Interviewer: The target is a bacterial cytoplasmic protein, or possibly one domain of it.

Target sequence: MKNVVLFAFRGDSMCFIHVLLYGIELSESGINIRVVLEGESTKLIPELYNENSPLYNLAQKAIKLNLFEGVCKACSTMMGTIEEAKKRNLNILSDMSGHAGMARFINNGFEVITF

Starting binder sequence: KSREEIIRRMKEIWDERRDEFAEYGVEVSDENLEKSLAYMADRYVLVDGSYEDVTDEDMEDIVYNVFEGLYEFGDEFLKFALANA

Predicted complex (target, then binder):
């Protein structure tokens, strides 16, 4: 089985829509896919749960498919969204000096794709 | 360790690295430093733990994360941290 993890760094909503689209496409094609929110993308966390956001429908589908591995602790704290992440039961990742690391994915055979 | 002690120790860690951070153009008043550290520590620590469990490594990480916020986002981070401290 192919393992892929998408690391989303950019906080641009149009870029993040593609992260969601690829995550859903890969999952529906039978790939073991995970999505990690890093950097400025952690600013978007409230948008995932806001029904008025253009991200909402795709984000909710990704949540139902259990695609979100987690969010960077340091970055979501810097962006002021860590409380929303906790409230929404997103995993909070801090294994690389407070950030979400890549090593455990690579060591477990994941291909890492960054956005 | 108490919240007060942890913040005090993080200020000491910052001071030990102050020249290093200044080389990257990051300088901050003692008052704004304390507020930025308090903002980061409160959220970083309390989201999944307590101040009793804070390690030296956690303190070093939080100090560096404040530096990262100031370096990457400058006054925008500082204004946000101060408004929410």
């Amino acid at each position: 089985m192919k393992n892929v993890v998408l690391f989303a760094f950019r906080g641009d909503s149009m870029c993040f829509i593609h992260v969601l689209l690829y995550g859903i496409e890969l999952s529906e094609s039978g790939i073991n896919i995970r999505v990690v929110l890093e950097g400025e993308s952690t600013k978007l966390i409230p948008e995932l749960y806001n029904e008025n956001s253009p991200l909402y429908n795709l984000a909710q589908k990704a949540i139902k498919l259990n695609l979100f591995e987690g969010v960077c602790k340091a970055c979501s704290t810097m962006m002021g969204t860590i409380e929303e992440a906790k409230k929404r039961n997103l995993n909070i990742l801090s294994d690389m000096s407070g950030h979400a690391g890549m090593a455990r994915f690579i060591n477990n055979g994941f291909e890492v794709i960054t956005f | 360790k108490s919240r007060e002690e942890i913040i005090r120790r993080m200020k000491e860690i910052w001071d030990e690295r102050r020249d290093e951070f200044a080389e990257y153009g990051v300088e901050v008043s003692d008052e704004n430093l304390e507020k930025s550290l308090a903002y980061m520590a409160d959220r970083y620590v309390l989201v999944d733990g307590s101040y009793e469990d804070v390690t030296d490594e956690d303190m070093e990480d939080i100090v560096y994360n404040v530096f990262e916020g100031l370096y990457e986002f400058g006054d925008e981070f500082l204004k946000f941290a101060l408004a929410n401290a």

Designer: All structures and binding effects here are computed predictions, not experimental measurements.

Interviewer: Is M59->I, in the binder's third helix, likely to strengthen binding?

Designer: Yes, likely, and this candidate becomes the current lead. Neither side chain touches the target steadily, so any benefit is probably indirect. Elsewhere, binder M40 gains contact with target A74, and binder F73 with target M78.

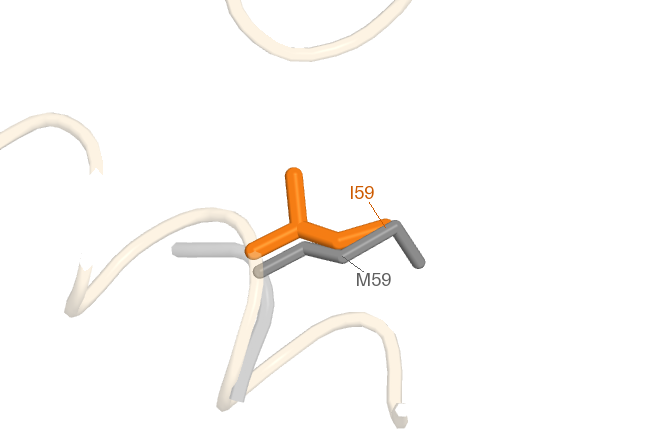
M59->I, with no target residue near enough to draw; close-ups show old side chains in gray, new ones in orange and target residues in blue. In every panel, a dashed line is a polar contact in that particular model; the text follows the consensus of the predictions, so the two can differ.

Interviewer: Up, down or flat: what does D48->M, in the second helix, do to predicted binding?

Designer: Down. The aspartate forms a salt bridge with target K73, while uncharged methionine finds no steady partner. Binder Y44 also loses its backbone hydrogen bond to that lysine, so the charge pair may steady its surroundings.

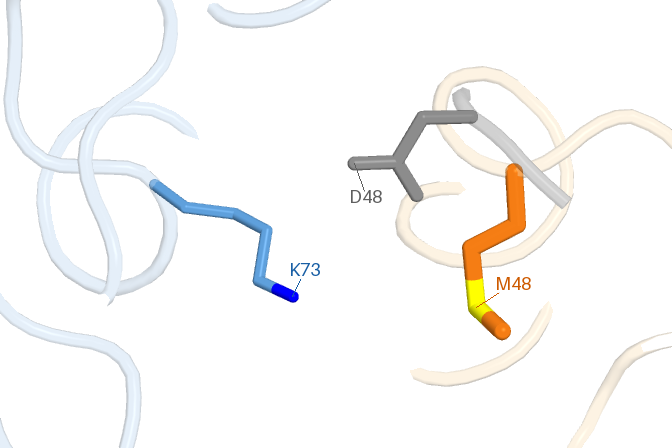
D48->M beside target K73.

Interviewer: Is predicted binding lower or higher after Y44->N, in the same helix?

Designer: Much lower. Besides that hydrogen bond, the tyrosine lies against target K73 and G98. With asparagine, no reliable bound arrangement emerges, perhaps because it cannot cover the same surface.

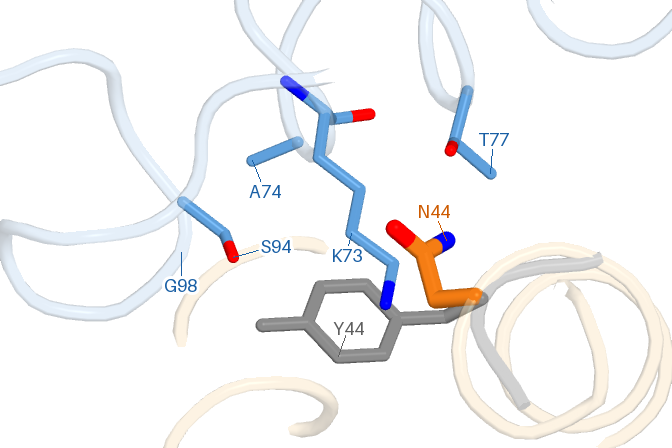
Y44->N overlaid on the earlier design's pose, near target K73, A74, T77 and G98.

Interviewer: Where does F77->Y, in the fourth helix, land relative to the current lead?

Designer: Below it in the predictions. Both rings rest on target M78, but binder N65 loses contact with target A74. The added hydroxyl may be unwelcome in such nonpolar surroundings.

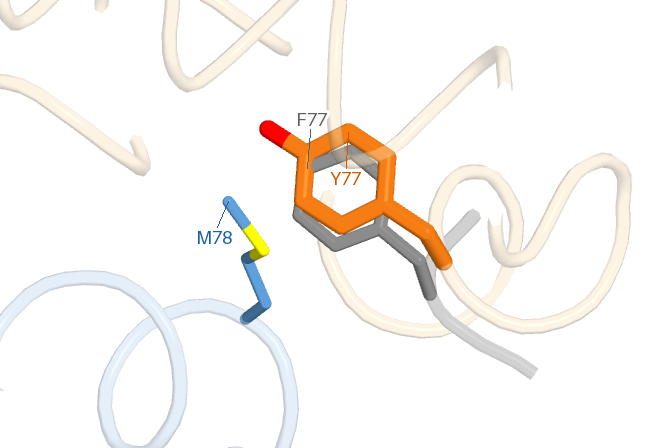
F77->Y beside target M78.

Interviewer: Is E68->P, in the third helix, bad news for binding?

Designer: Yes, very bad news, as modelled. The glutamate hydrogen-bonds to target H99 and touches target M78, whereas the proline candidate has no dependable placement. Proline removes the carboxylate and tends to disrupt helices; either could matter.

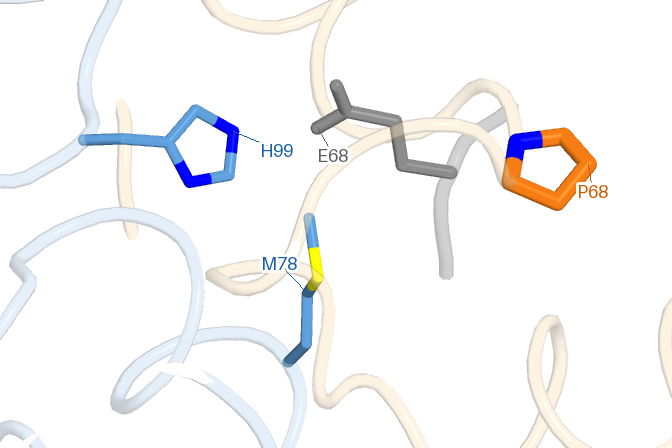
E68->P overlaid on the earlier design's pose, near target M78 and H99.

Interviewer: Can M40->I, in the second helix, out-bind the current lead?

Designer: No, it is predicted to fall far short. Methionine nestles against target A74, T77 and M78, and with isoleucine the docking becomes uncertain. A shorter, branched side chain may fit poorly where a flexible one can adapt.

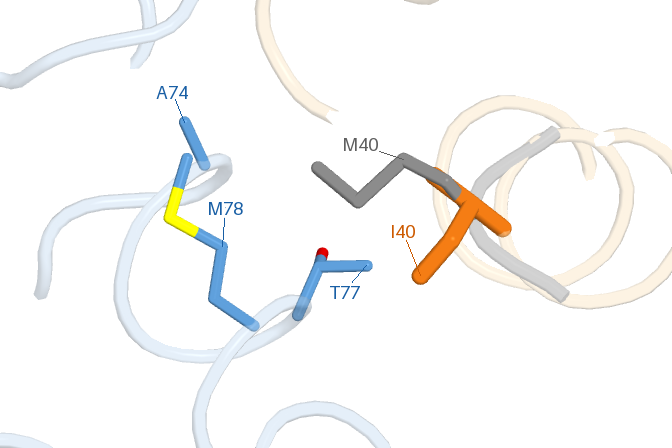
M40->I near target A74, T77 and M78.

Interviewer: Is Y44->E likely to strengthen binding?

Designer: No, it probably weakens it. Glutamate keeps the backbone hydrogen bond and packing with target K73, and touches target A74 instead of G98. However, binder M40 and N65 both lose A74. Together with asparagine, this suggests the broad ring is useful.

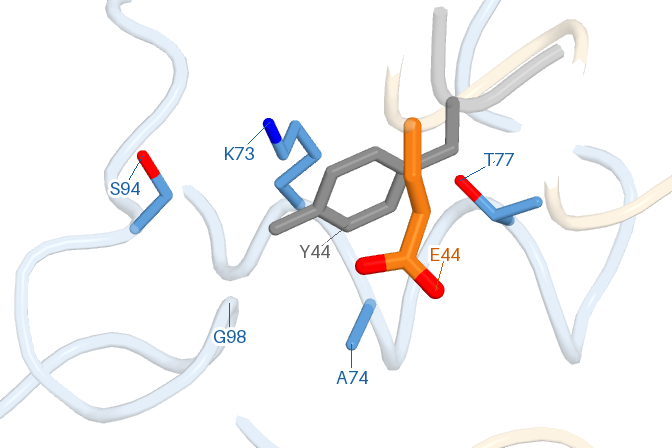
Y44->E near target K73, A74, T77 and G98.

Interviewer: Up, down or flat for G69->I, in the third helix?

Designer: Sharply down, by prediction. Glycine only grazes target M78, and the isoleucine candidate has no convincing bound position. There may be no room for a bulky side chain here.

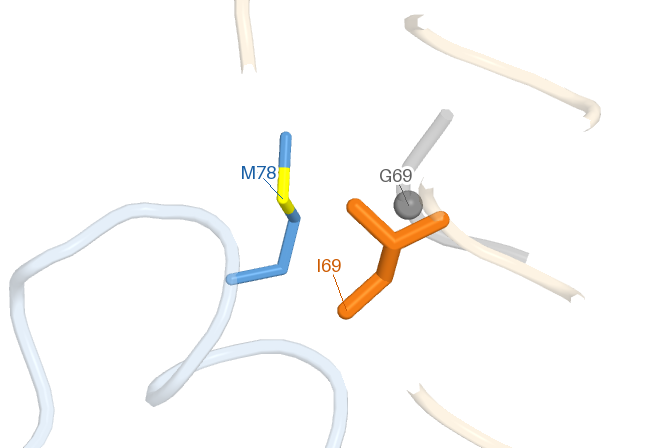
G69->I beside target M78.

Interviewer: Is modelled binding lower or higher after R43->I, in the second helix?

Designer: Lower. Arginine forms a salt bridge with target E83 and leans on target I82. Isoleucine gives up both for contact with target T77, and binder N65 loses target A74. The new packing apparently cannot replace the charge pair.

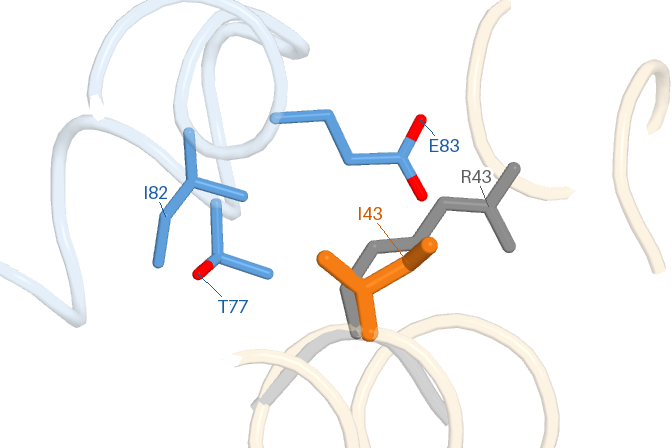
R43->I near target T77, I82 and E83.

Interviewer: Where does D48->Y land against the current lead?

Designer: Far below it computationally, with no trustworthy complex. Like methionine, tyrosine lacks the negative charge that pairs with target K73, and its bulk may add to the trouble.

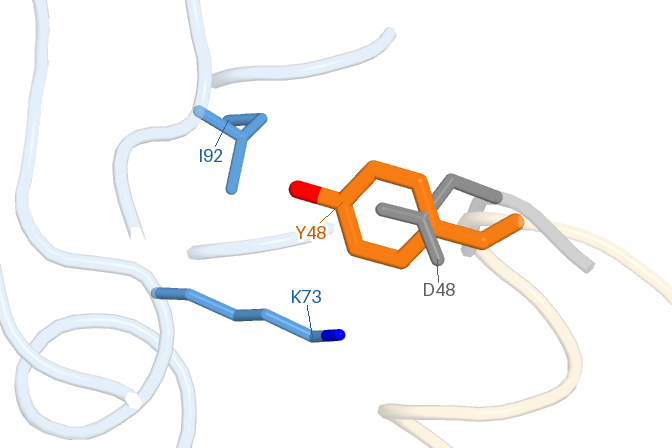
D48->Y near target K73 and I92.

Interviewer: Is F73->L, in the third helix, bad news?

Designer: Yes, the predicted loss is large. Phenylalanine spans target E40, M78 and M79. Leucine keeps the methionines but misses E40, and binder N65 loses target A74. Hydrophobicity alone seems insufficient; the ring's reach and shape probably count.

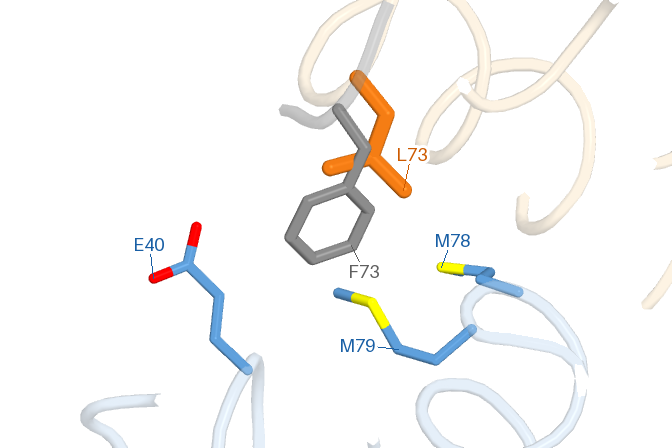
F73->L near target E40, M78 and M79.

Interviewer: Can K79->E, in the fourth helix, out-bind the current lead?

Designer: No, the prediction is about a tie, so the lysine stays. Neither residue holds a contact with the target, which may explain why reversing the charge matters little. Binder F73 loses contact with target M78 at no evident cost.

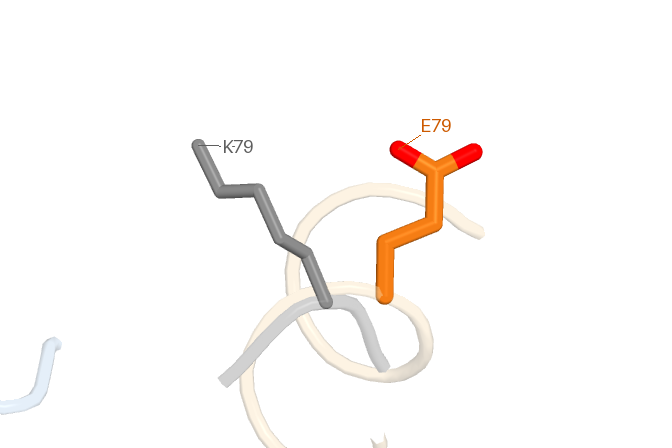
K79->E, with no target residue near enough to draw.

Interviewer: Is D48->P likely to strengthen binding?

Designer: No, it probably weakens it greatly, and the binder's placement is unresolved. Once again there is no acid to pair with target K73, and proline may also distort the second helix.

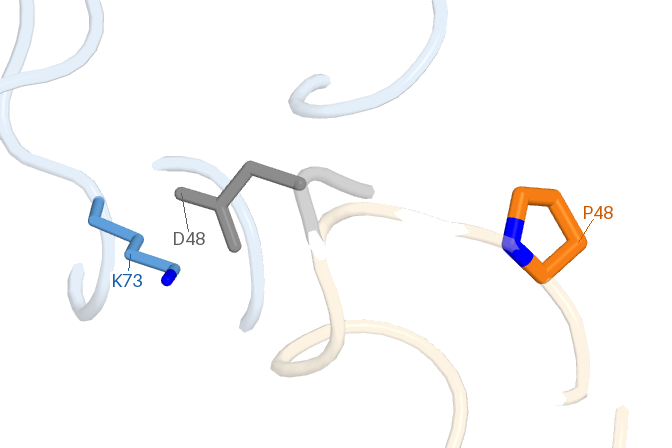
D48->P overlaid on the earlier design's pose, beside target K73.

Interviewer: Up, down or flat for F80->M, in the fourth helix?

Designer: Predicted flat, so the current lead stands. Phenylalanine touches target M79, while methionine touches target M78 and G80. One nonpolar contact seems to substitute for another, with no need for a ring.

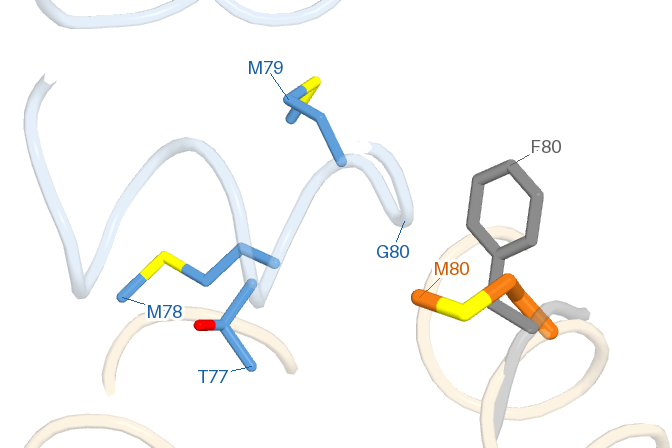
F80->M near target M78, M79 and G80.

Interviewer: Is predicted binding lower or higher after N65->L, in the third helix?

Designer: Higher, and this becomes the current lead, retaining I59. Both residues sit against target A74 and M78, nonpolar neighbours that plausibly suit leucine better than an amide. Nearby packing also shifts. Binder Y44 gains target A74 and T77, and binder V47 gains target K73, while binder M40 loses target A74 and M78, and binder R43 loses target I82.

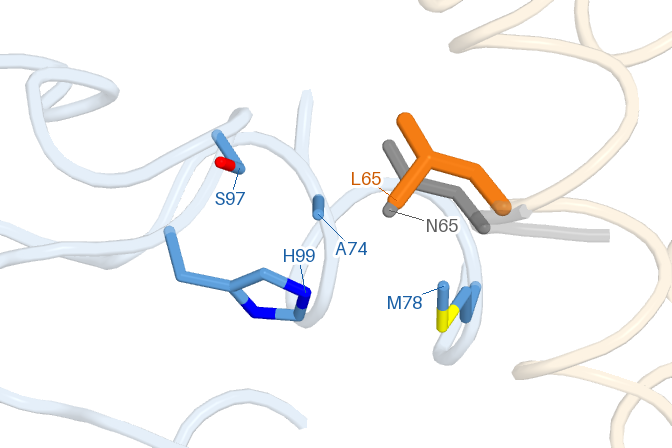
N65->L near target A74, M78, S97 and H99.

Interviewer: Where does F80->V land relative to this lead?

Designer: Above it in predicted binding, so valine joins I59 and L65. In the leucine design, phenylalanine touches only target G80; valine touches both G80 and M79. A compact side chain may fit more snugly, though methionine was tested on the earlier lead and is not directly comparable.

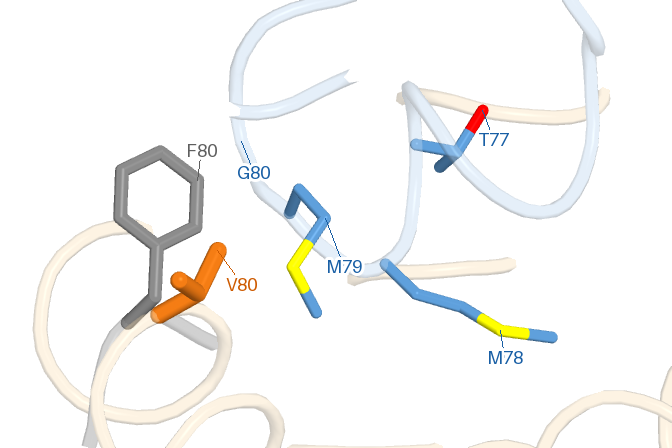
F80->V near target M78, M79 and G80.

Interviewer: Is E68->M bad news for binding?

Designer: Yes, according to the prediction. The hydrogen bond to target H99 disappears and methionine makes no lasting contact, although binder F73 picks up target C75. Since methionine suits helices, the missing polar bond is the likelier cause, and it may have contributed with proline too.

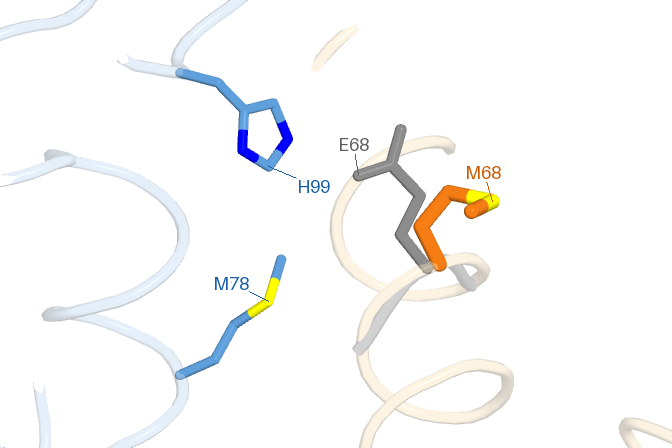
E68->M near target M78 and H99.

Interviewer: Can E76->S, in the fourth helix, out-bind the current lead?

Designer: No, it is expected to roughly tie, and is not kept. Glutamate forms a salt bridge with target K43 and touches target M79, but also sits near the like-charged target E40. Serine drops all of these, so attraction and repulsion may have roughly cancelled.

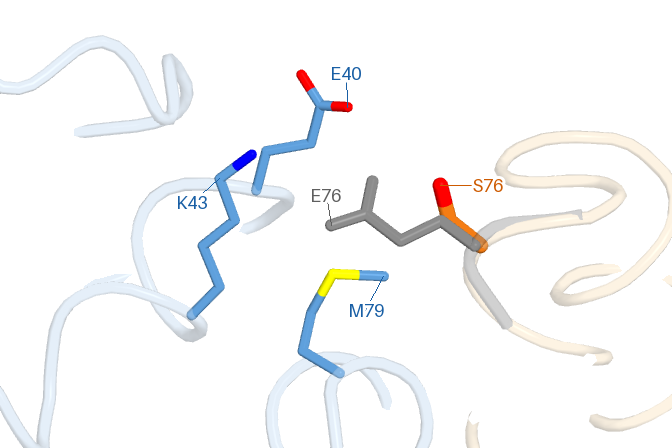
E76->S near target E40, K43 and M79.

Interviewer: Which design comes out best overall?

Designer: The one carrying M59->I/N65->L/F80->V. It is predicted to bind far better than the start, with a confidently modelled interface.

Final binder sequence: KSREEIIRRMKEIWDERRDEFAEYGVEVSDENLEKSLAYMADRYVLVDGSYEDVTDEDIEDIVYLVFEGLYEFGDEFLKVALANA

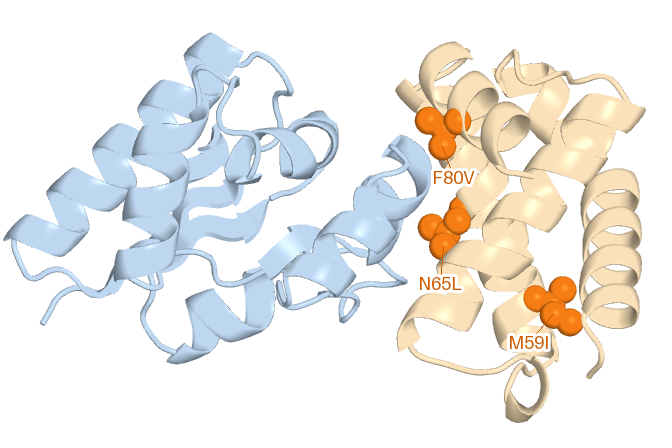
The final complex, with the target pale blue, the binder pale orange and the side chains that differ from the start as orange spheres.

Interviewer: What does this target want from a binder?

Designer: The predictions favor nonpolar cover over the target's A74, T77, M78, M79 and G80. On the binder, that means flexible M40, leucine at 65, compact valine at 80 and aromatic rings at Y44, F73 and F77. Isoleucine is favored at 59, though the contacts don't clearly say why.

Around that patch, they favor matched polar partners: binder D48 with target K73, binder R43 with target E83, and binder E68 with target H99. Binder Y39 and V47 also hydrogen-bond to target T77 and K86 respectively, but neither was varied. Binder positions 76 and 79 tolerate the mutations tried.

The predictions argue against removing those polar partners, replacing the binder's rings at 44 or 73 with smaller side chains, branching at 40, bulk at 69, a hydroxyl at 77, and proline at 48 or 68.